User: The target is a DUF402 domain-containing protein from Staphylococcaceae.

Target sequence: MKEYNVNTYKYDNSIHYSWKSELIEESETYILLKSLPPRKLIHHTRGQTFVYDNASLEFISKSDGFTINTDIYRDGDIEYYCNICSLPILKENNINIVDLDIDMIIDKEGKYYFVDEDEFEINKIKYQYPDSLITKVNHLKENLESLYRNNVFPFDGFLLRNIENLKNYIK

Starting minibinder: MDELEEEALEVAQEIRSNHSRLRNSSRFRVESGGNRVIVIISNPDGTDRLRIEVFFRDGRPFYVRVRRL

The two are predicted to dock like this:
């Protein structure tokens, strides 16, 4: 089984988070990974290791500027954390992604909302985001929202099937 | 509130900001012992949602265990 180091960066190229995940499948348009508990997340800025006791199914778009990290809990509950980001850069066993601040969260009841829009406003000034990037982030938000609302890949059953497979694996 | 509890609350606030079901209106409950601080984060409906165990070395958080309750 192939394992990747997933590394996220802030816009100034400072490293933010790192974790390890196992490859499920890779295509021209996405990478699908899993991470089993205990999951270790290295928070580089704070110098801390976070440890989570739930599994994660991790979808990385190669084309559409988002990731979806699905937390899968022992009671069967799931939570989706979608992040607006750069396209991934793959080097050897590393997947490198620039975090562009905005998350879209989908709860177990299917309601969604955006968080960290205030973080985006702060980072716009801090990192001096060019206007073209700001326009791109807003477009990526709208596209992600549209994919979810219209049940378009990966929300067309692709994620749910892989979530169910992972749930059966961790029983 | 002592310094370790303040540091642990900062860690918990960051985790809350990254968690779908924990809102800005959620409440923190702190329990301390030794080199460890436990933060329980619950939404306004009163349920305990996350248990965050923050371990300290030399006065700094270095290891954080996160469990859903």
């Amino acid at each position: 089984m192939k394992e990747y180091n997933v590394n996220t960066y802030k816009y100034d190229n400072s490293i933010h988070y790192s974790w390890k995940s196992e490859l499920i499948e890779e295509s021209e348009t996405y990478i699908l990974l899993k991470s089993l508990p205990p999951r270790k997340l290295i928070h580089h800025t704070r110098g801390q290791t976070f440890v989570y006791d739930n599994a994660s199914l991790e979808f990385i778009s190669k084309s559409d500027g988002f990731t979806i990290n699905t937390d899968i809990y022992r009671d069967g509950d799931i939570e989706y954390y979608c992040n607006i980001c750069s396209l991934p850069i793959l080097k050897e066993n590393n997947i490198n992604i620039v975090d562009l601040d905005i998350d879209m969260i989908i709860d177990k009841e299917g309601k969604y909302y955006f968080v960290d829009e205030d973080e985006f406003e702060i980072n716009k000034i801090k990192y001096q985001y060019p206007d073209s990037l700001i326009t791109k982030v807003n477009h990526l938000k709208e596209n992600l929202e549209s994919l979810y609302r219209n049940n378009v890949f990966p929300f067309d059953g692709f994620l749910l099937r892989n979530i169910e497979n992972l749930k059966n694996y961790i029983k | 509130m002592d310094e370790l509890e303040e540091e642990a609350l900062e860690v918990a606030q960051e985790i809350r900001s990254n968690h779908s079901r924990l809102r800005n209106s959620s409440r923190f409950r702190v329990e301390s012992g030794g080199n460890r601080v436990i933060v329980i984060i619950s939404n306004p409906d009163g349920t305990d949602r996350l248990r965050i165990e923050v371990f300290f070395r030399d006065g700094r958080p270095f290891y954080v265990r996160v469990r859903r309750l």

Reply: All structures here are computed, and each effect on binding is a prediction drawn from the modelled interface rather than a measurement.

User: Binder S17 has no stable target contact. On the binder's fourth strand, V64 and V66 pair with the backbone of target T49 and V51 and rest against target F50 and Y52. Does S17→H + V64→Y + V66→M show enhanced predicted affinity over the starting design?

Reply: No, predicted affinity is greatly diminished, so the starting design stays. No reliable binding mode emerges. Larger side chains may crowd the paired strands, though the three replacements cannot be judged separately.

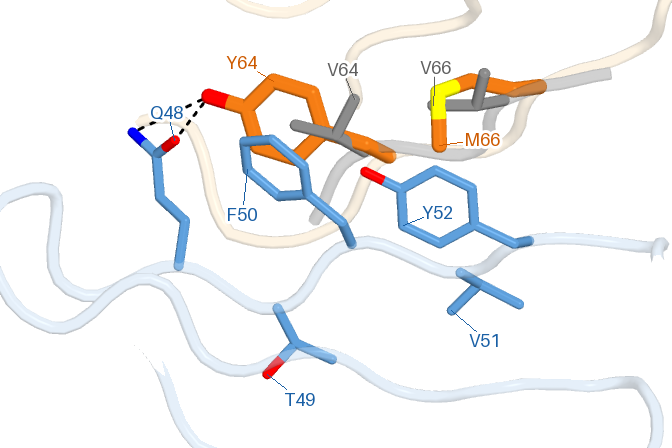
V64→Y and V66→M near target T49, F50, V51 and Y52, with old side chains gray, new ones orange and target residues blue. Throughout, dashed lines are the polar contacts of just the one model drawn; the text counts only contacts that most of the models share.

User: Binder V64 lies against target F50, and binder R67 forms a salt bridge with target D53. Is V64→E + R67→Y predicted to bind less or more avidly than the starting design?

Reply: Far less avidly, with no convincing docked position. Glutamate probably suits the nonpolar ring of F50 poorly, and tyrosine cannot supply the charge that paired with D53.

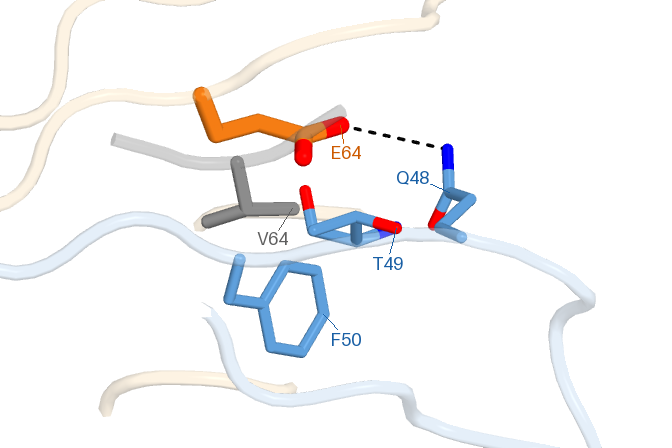
V64→E beside target Q48, T49 and F50.

User: In the loop after the binder's first helix, H19 only grazes target E79 and Y81, while S20 hydrogen-bonds to target E79 and Y113 and touches target I105. Would H19→R + S20→V strengthen the modelled grip?

Reply: Yes, it strengthens predicted binding greatly and becomes the best design so far. The binder shifts, bringing its R19 against target I105 and its R16 against target Y81. V20 holds no consistent contact. The loop may simply sit better, but the contacts do not clearly explain so large a gain.

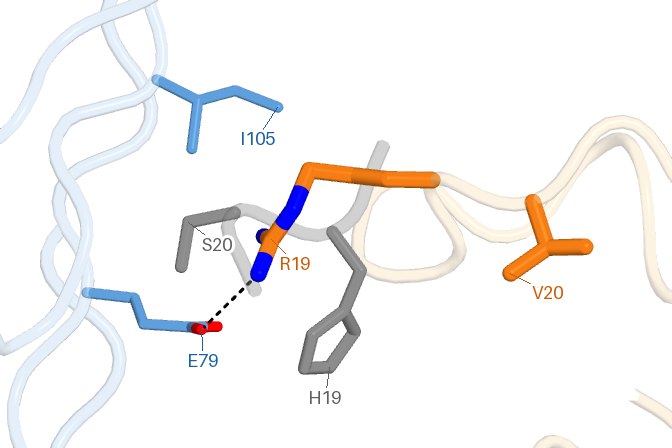
H19→R and S20→V near target E79 and I105, with the old binder laid onto the new pose.

User: Binder E10 brushes target R46, binder Y63 covers target T49 and V51, and binder R67 touches target D53. Claim: E10→N + Y63→K + R67→E is a better predicted binder than the best design so far. Agree or disagree?

Reply: Disagree; it is predicted to bind much worse, and its placement is uncertain. Putting glutamate beside the acidic D53 is one plausible cause, since like charges repel.

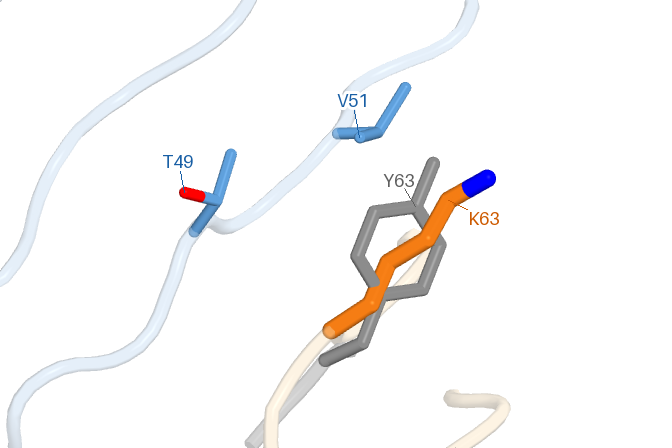
Y63→K beside target T49 and V51.

User: Binder V66 pairs with target V51 and touches target Y52. Binder R68 leans on target Y73 and bridges to target D77, but sits near the positive target K108. Can V66→I + R68→H out-bind the best design so far in the predictions?

Reply: No, it falls short. In a shifted arrangement, I66 adds contacts with target F50 and D53, and H68 hydrogen-bonds to D53. However, the D77 salt bridge goes, as do binder E14's contact with target R46 and binder R16's with target Y81. Those losses may outweigh the additions.

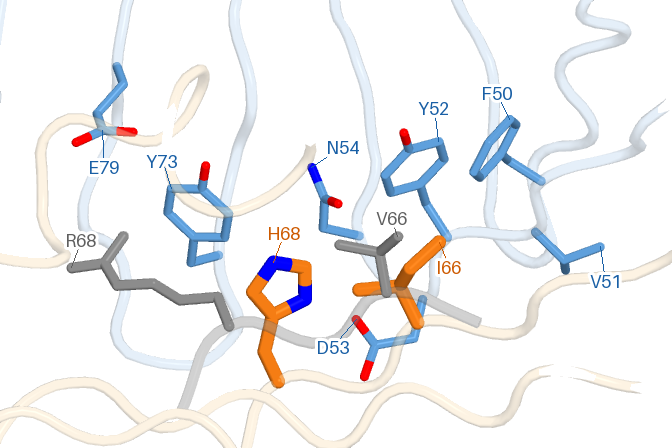
V66→I and R68→H among target F50, Y52, D53, N54 and Y73.

User: Binder R65 scarcely reaches target V51, and binder R68 meets target Y73 and D77. True or false: R65→H + R68→H strengthens predicted binding.

Reply: False; predicted binding gets weaker. H65 settles against V51, while H68 keeps Y73 and makes a backbone hydrogen bond to target D53. The binder moves and again gives up its contacts with target D77, R46 and, through binder R16, Y81, apparently without enough in return.

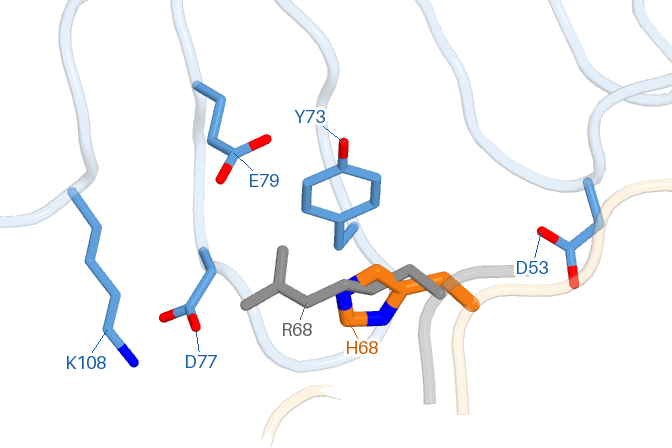
R68→H near target D53, Y73, D77 and K108.

User: Binder E14 touches target R46, binder V64 target F50, and binder R67 target D53. Does E14→W + V64→S + R67→N show enhanced predicted affinity over the best design so far?

Reply: No, it is sharply diminished. The binder shifts and W14 finds no lasting partner. S64 keeps the strand pairing and N67 hydrogen-bonds to D53. Losing the acid beside R46 could matter, as could offering F50 a smaller, polar neighbour.

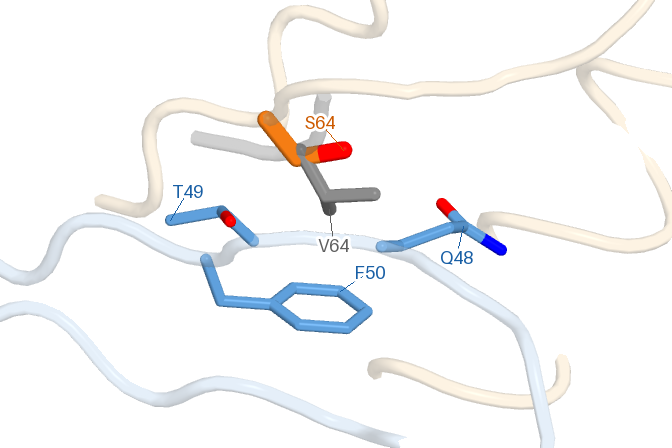
V64→S beside target Q48, T49 and F50.

User: Binder E10 only skims target R46, and binder R19 lies on target I105. Is E10→A + R19→L predicted to bind less or more avidly than the best design so far?

Reply: Much less avidly. A10 makes no regular contact, and L19 moves to target Y81, which binder R16 no longer touches. Arginine's reach and charge may suit this region, near the acidic target E79, better than leucine does, although A10 could share the blame.

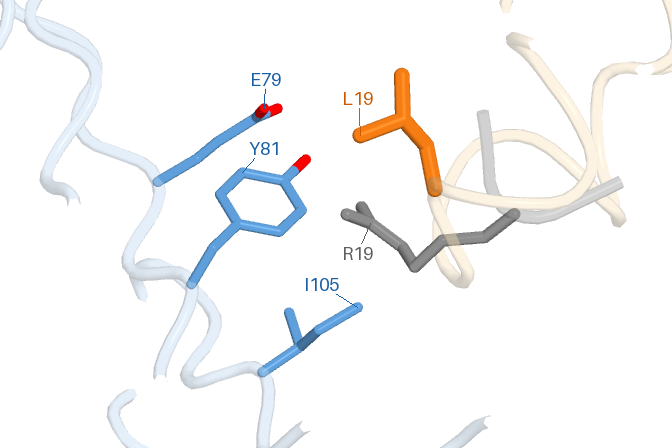
R19→L near target E79, Y81 and I105.

User: Binder F62 and V66 make backbone hydrogen bonds to target T49 and V51 respectively, and V66 also touches target Y52. Would F62→W + V66→Y strengthen the modelled grip?

Reply: No, it weakens the predicted grip severely, leaving no dependable complex. Backbone pairing needs the strands to approach closely, and bulkier rings may prevent that or disturb the binder's own fold.

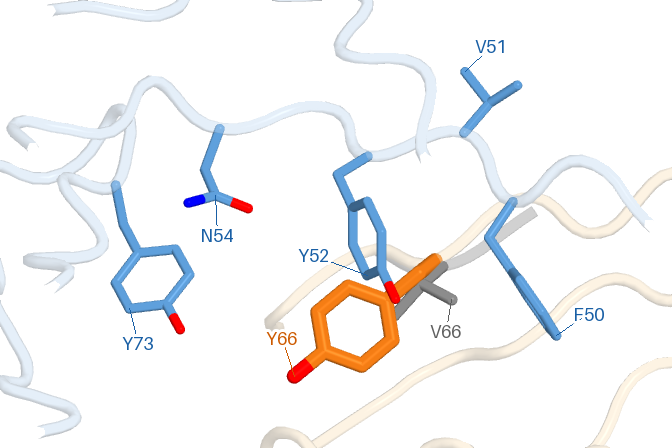
V66→Y near target F50, V51, Y52 and Y73.

User: On the binder's first helix, V11 and I15 touch target F50, while S17 is marginally in contact with target Y73 and E79. Claim: V11→L + I15→L + S17→Y improves on the best design so far in predicted binding. Agree or disagree?

Reply: Disagree; predicted binding is far worse, and no clear docking results. The leucines remain hydrophobic, so their different shape or the bulk of the new tyrosine may be responsible.

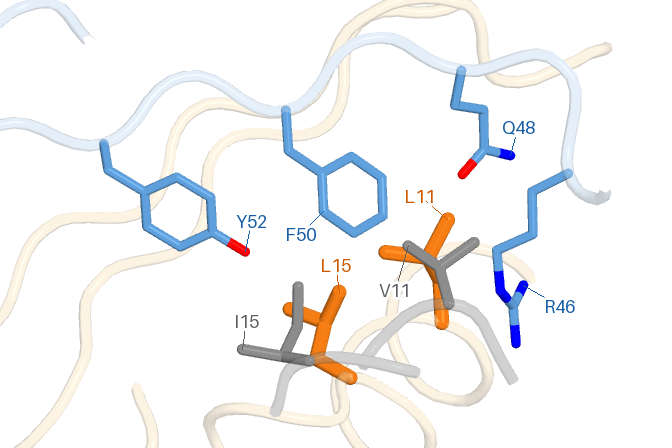
V11→L and I15→L near target R46, Q48, F50 and Y52.

User: Binder R16 rests on target Y81, binder N18 has no settled partner, and binder P61 touches target Q48. Can R16→S + N18→R + P61→I out-bind the best design so far in the predictions?

Reply: No, it falls well short. As the binder shifts, R18 takes over Y81 from position 16, and I61 still touches Q48. But binder F62 loses its backbone bond to target T49, and binder Y63 also leaves T49. Proline's rigidity may help position that end of the strand.

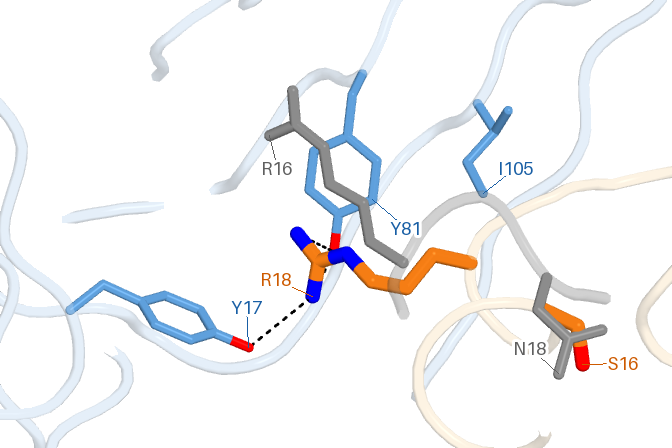
R16→S and N18→R near target Y17, Y81 and I105, with the old binder laid onto the new pose.

User: Binder Y63 touches target T49 and V51, binder R67 target D53, and binder R68 target Y73 and D77. True or false: Y63→E + R67→T + R68→H strengthens predicted binding.

Reply: True, predicted binding improves, and this mutant becomes the best design so far. E63 keeps V51, T67 keeps D53, and H68 hydrogen-bonds to D53 while staying on Y73. The binder repositions, so that its N18, V20 and R21 gain contacts with target Y81, I105 and Y73 respectively, while its V11, E14 and R16 lose some packing. R68→H also appears in two weaker mutants, so the benefit probably depends on its companions. Threonine's preference for strands may contribute.

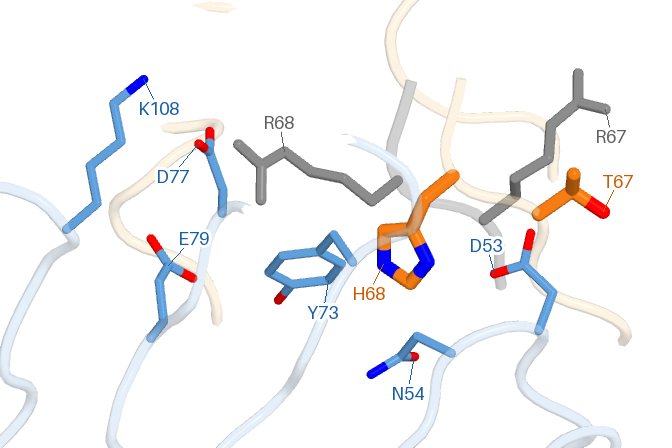
R67→T and R68→H near target D53, N54, Y73 and D77.

User: Binder N18 now has a backbone hydrogen bond to target Y81, binder P61 touches target Q48, and binder R65 touches target V51. Does N18→K + P61→I + R65→H show enhanced predicted affinity over the best design so far?

Reply: No, it is diminished. All three contacts survive, and K18 even adds a salt bridge to target D116. Binder R21 comes close to the like-charged target K108, and the proline is gone again; either might offset the new bridge.

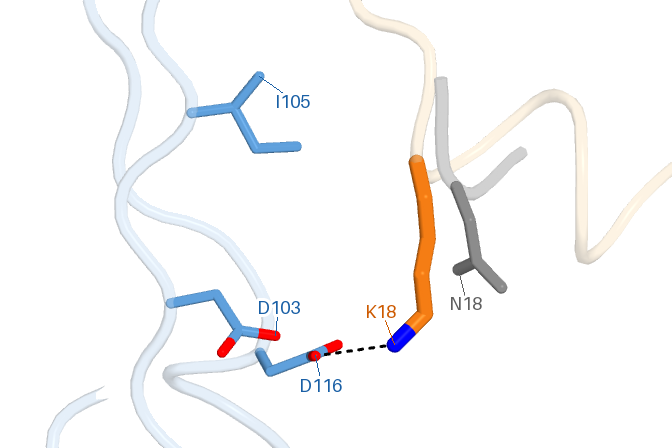
N18→K near target D103, I105 and D116.

User: Binder S42, on the second strand, makes no stable target contact. Binder P61 meets target Q48, and binder V66 pairs with target V51 and D53 and touches target Y52. Is S42→T + P61→I + V66→I predicted to bind less or more avidly than the best design so far?

Reply: Far less avidly. T42 stays out of contact, I61 keeps Q48, and I66 adds target F50. Meanwhile binder R21 loses its interactions with target Y73, D75 and E79. Changes along the strand seem to loosen the loop's hold.

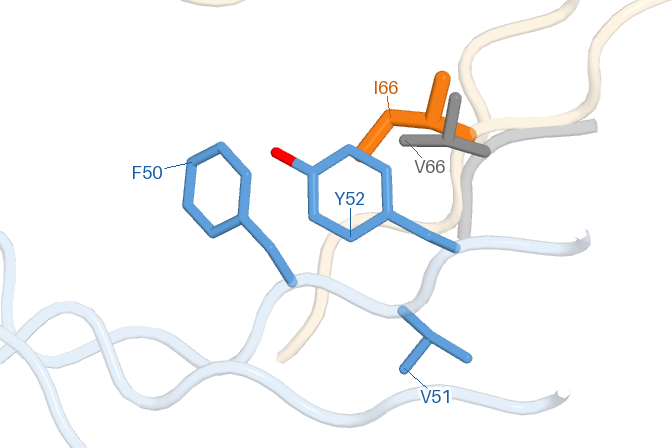
V66→I beside target F50, V51 and Y52.

User: Binder E14 forms a salt bridge with target R46, binder V20 lies against target I105 and Y113, and binder P61 against target Q48. Would E14→D + V20→I + P61→L strengthen the modelled grip?

Reply: No, the predicted grip is much weaker. Those contacts all persist and I20 also reaches target D107, so they leave the drop unexplained. Loss of the proline is a suspect, as it recurs in weaker mutants.

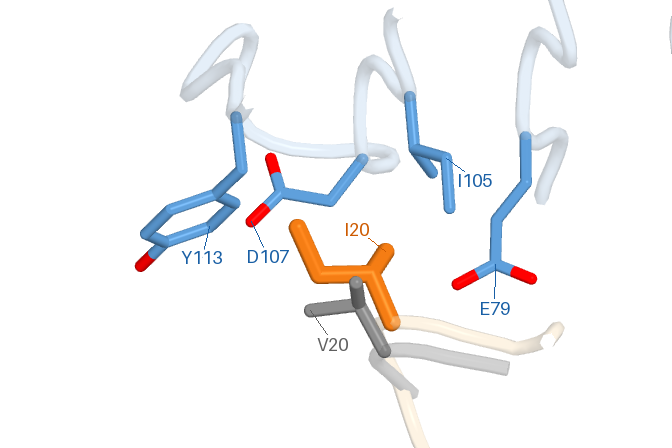
V20→I near target E79, I105, D107 and Y113.

User: Binder V11 now barely reaches target R46 and F50. Binder N18 bonds to target Y81 through the backbone, and binder R65 touches target V51. Claim: V11→Q + N18→K + R65→H is a better predicted binder than the best design so far. Agree or disagree?

Reply: Agree, it is predicted to bind better and becomes the best design so far. Q11 hydrogen-bonds to target Q48, while K18 and H65 preserve the old contacts. Binder R19 gains packing on Y81, though binder I15 leaves F50. The same K18 and H65 fare worse alongside P61→I, which suggests that glutamine's new bond, keeping the proline, or both make the difference.

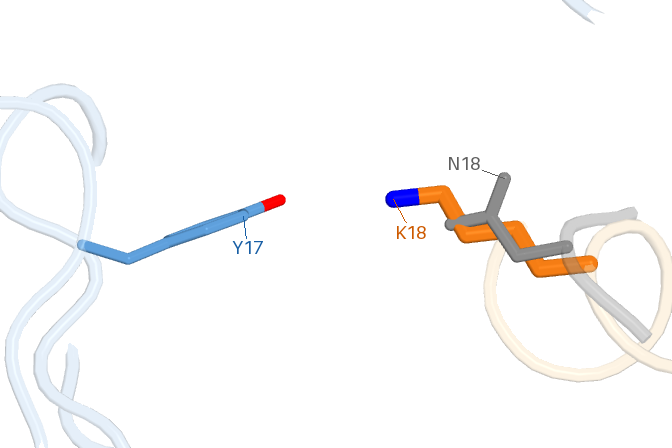
N18→K near target Y17.

User: Binder R21 forms salt bridges with target D75 and D77 and also meets target Y73 and E79. Binder E63 touches target V51. Can R21→F + E63→H out-bind the best design so far in the predictions?

Reply: No, it falls far short. H63 hydrogen-bonds to target T49, but F21 retains only packing on E79, and binder R19 loses its packing on target Y81. The likely problem is an uncharged ring facing an acidic patch.

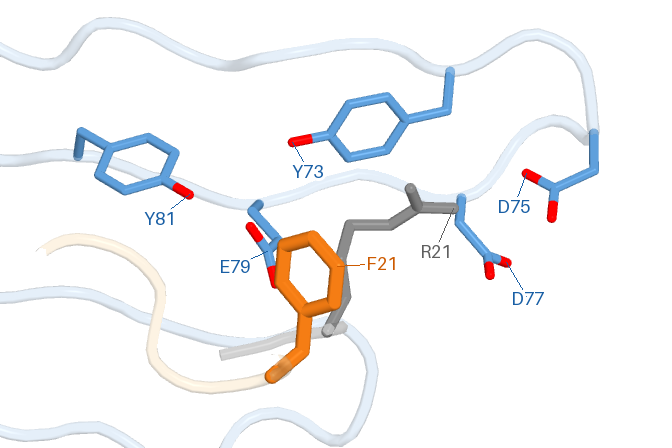
R21→F among target Y73, D75, D77 and E79.

User: Binder V20 touches target Y113, binder H65 target V51, and binder H68 target D53 and Y73. True or false: V20→A + H65→F + H68→K strengthens predicted binding.

Reply: False; predicted binding gets much weaker. A20 touches target D107 and Y113, F65 stays on V51, and K68 trades the D53 bond for salt bridges to target D75 and D77. Binder R21 leaves Y73 and approaches target K108, while binder R19 loses its bridge to target D71 and its packing on target Y81. Lysine may compete with R21 for the same acids, unsettling the loop.

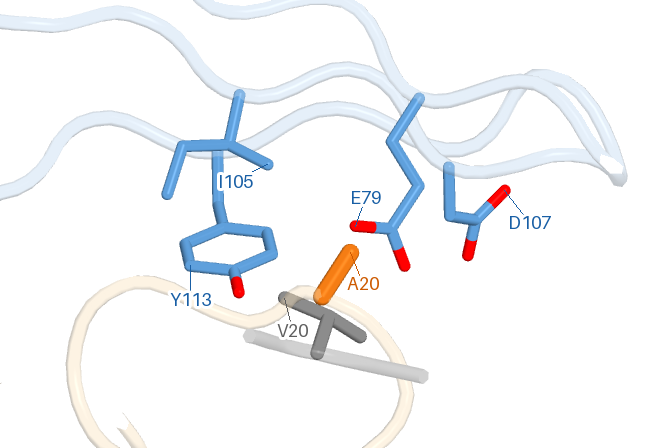
V20→A near target E79, I105, D107 and Y113.

User: Which design is best overall, and what does this target want from a binder?

Reply: The best carries V11→Q + N18→K + H19→R + S20→V + Y63→E + R65→H + R67→T + R68→H. It has a confidently modelled interface and is predicted to bind far better than the starting design.

Its sequence: MDELEEEALEQAQEIRSKRVRLRNSSRFRVESGGNRVIVIISNPDGTDRLRIEVFFRDGRPFEVHVTHL

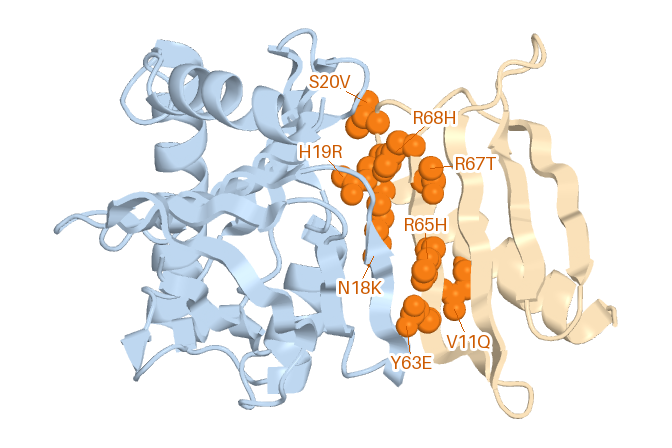
The whole final complex, with the target pale blue, the binder pale orange and side chains that differ from the start as orange spheres.

The predictions favor a binder strand paired with target T49 to D53 through the backbones of binder F62, V64, V66 and H68. They prefer compact valines at binder 64 and 66, against target F50 and Y52, and proline at 61, beside target Q48. Uncharged, polar T67 and H68 suit target D53 when combined with E63.

They also favor a positively charged binder loop, with R19 reaching target D71, Y73 and Y81, R21 bridging target D75 and D77, and a modest hydrophobic V20 against target Y113. On the helix, binder Q11 offers a hydrogen bond to target Q48, and binder E14 an opposite charge to target R46.

They disfavor replacing the proline or the strand valines, putting an acid at binder 67, and swapping either loop arginine for a hydrophobic residue. Every mutant combines replacements, so these single-position preferences remain inferences.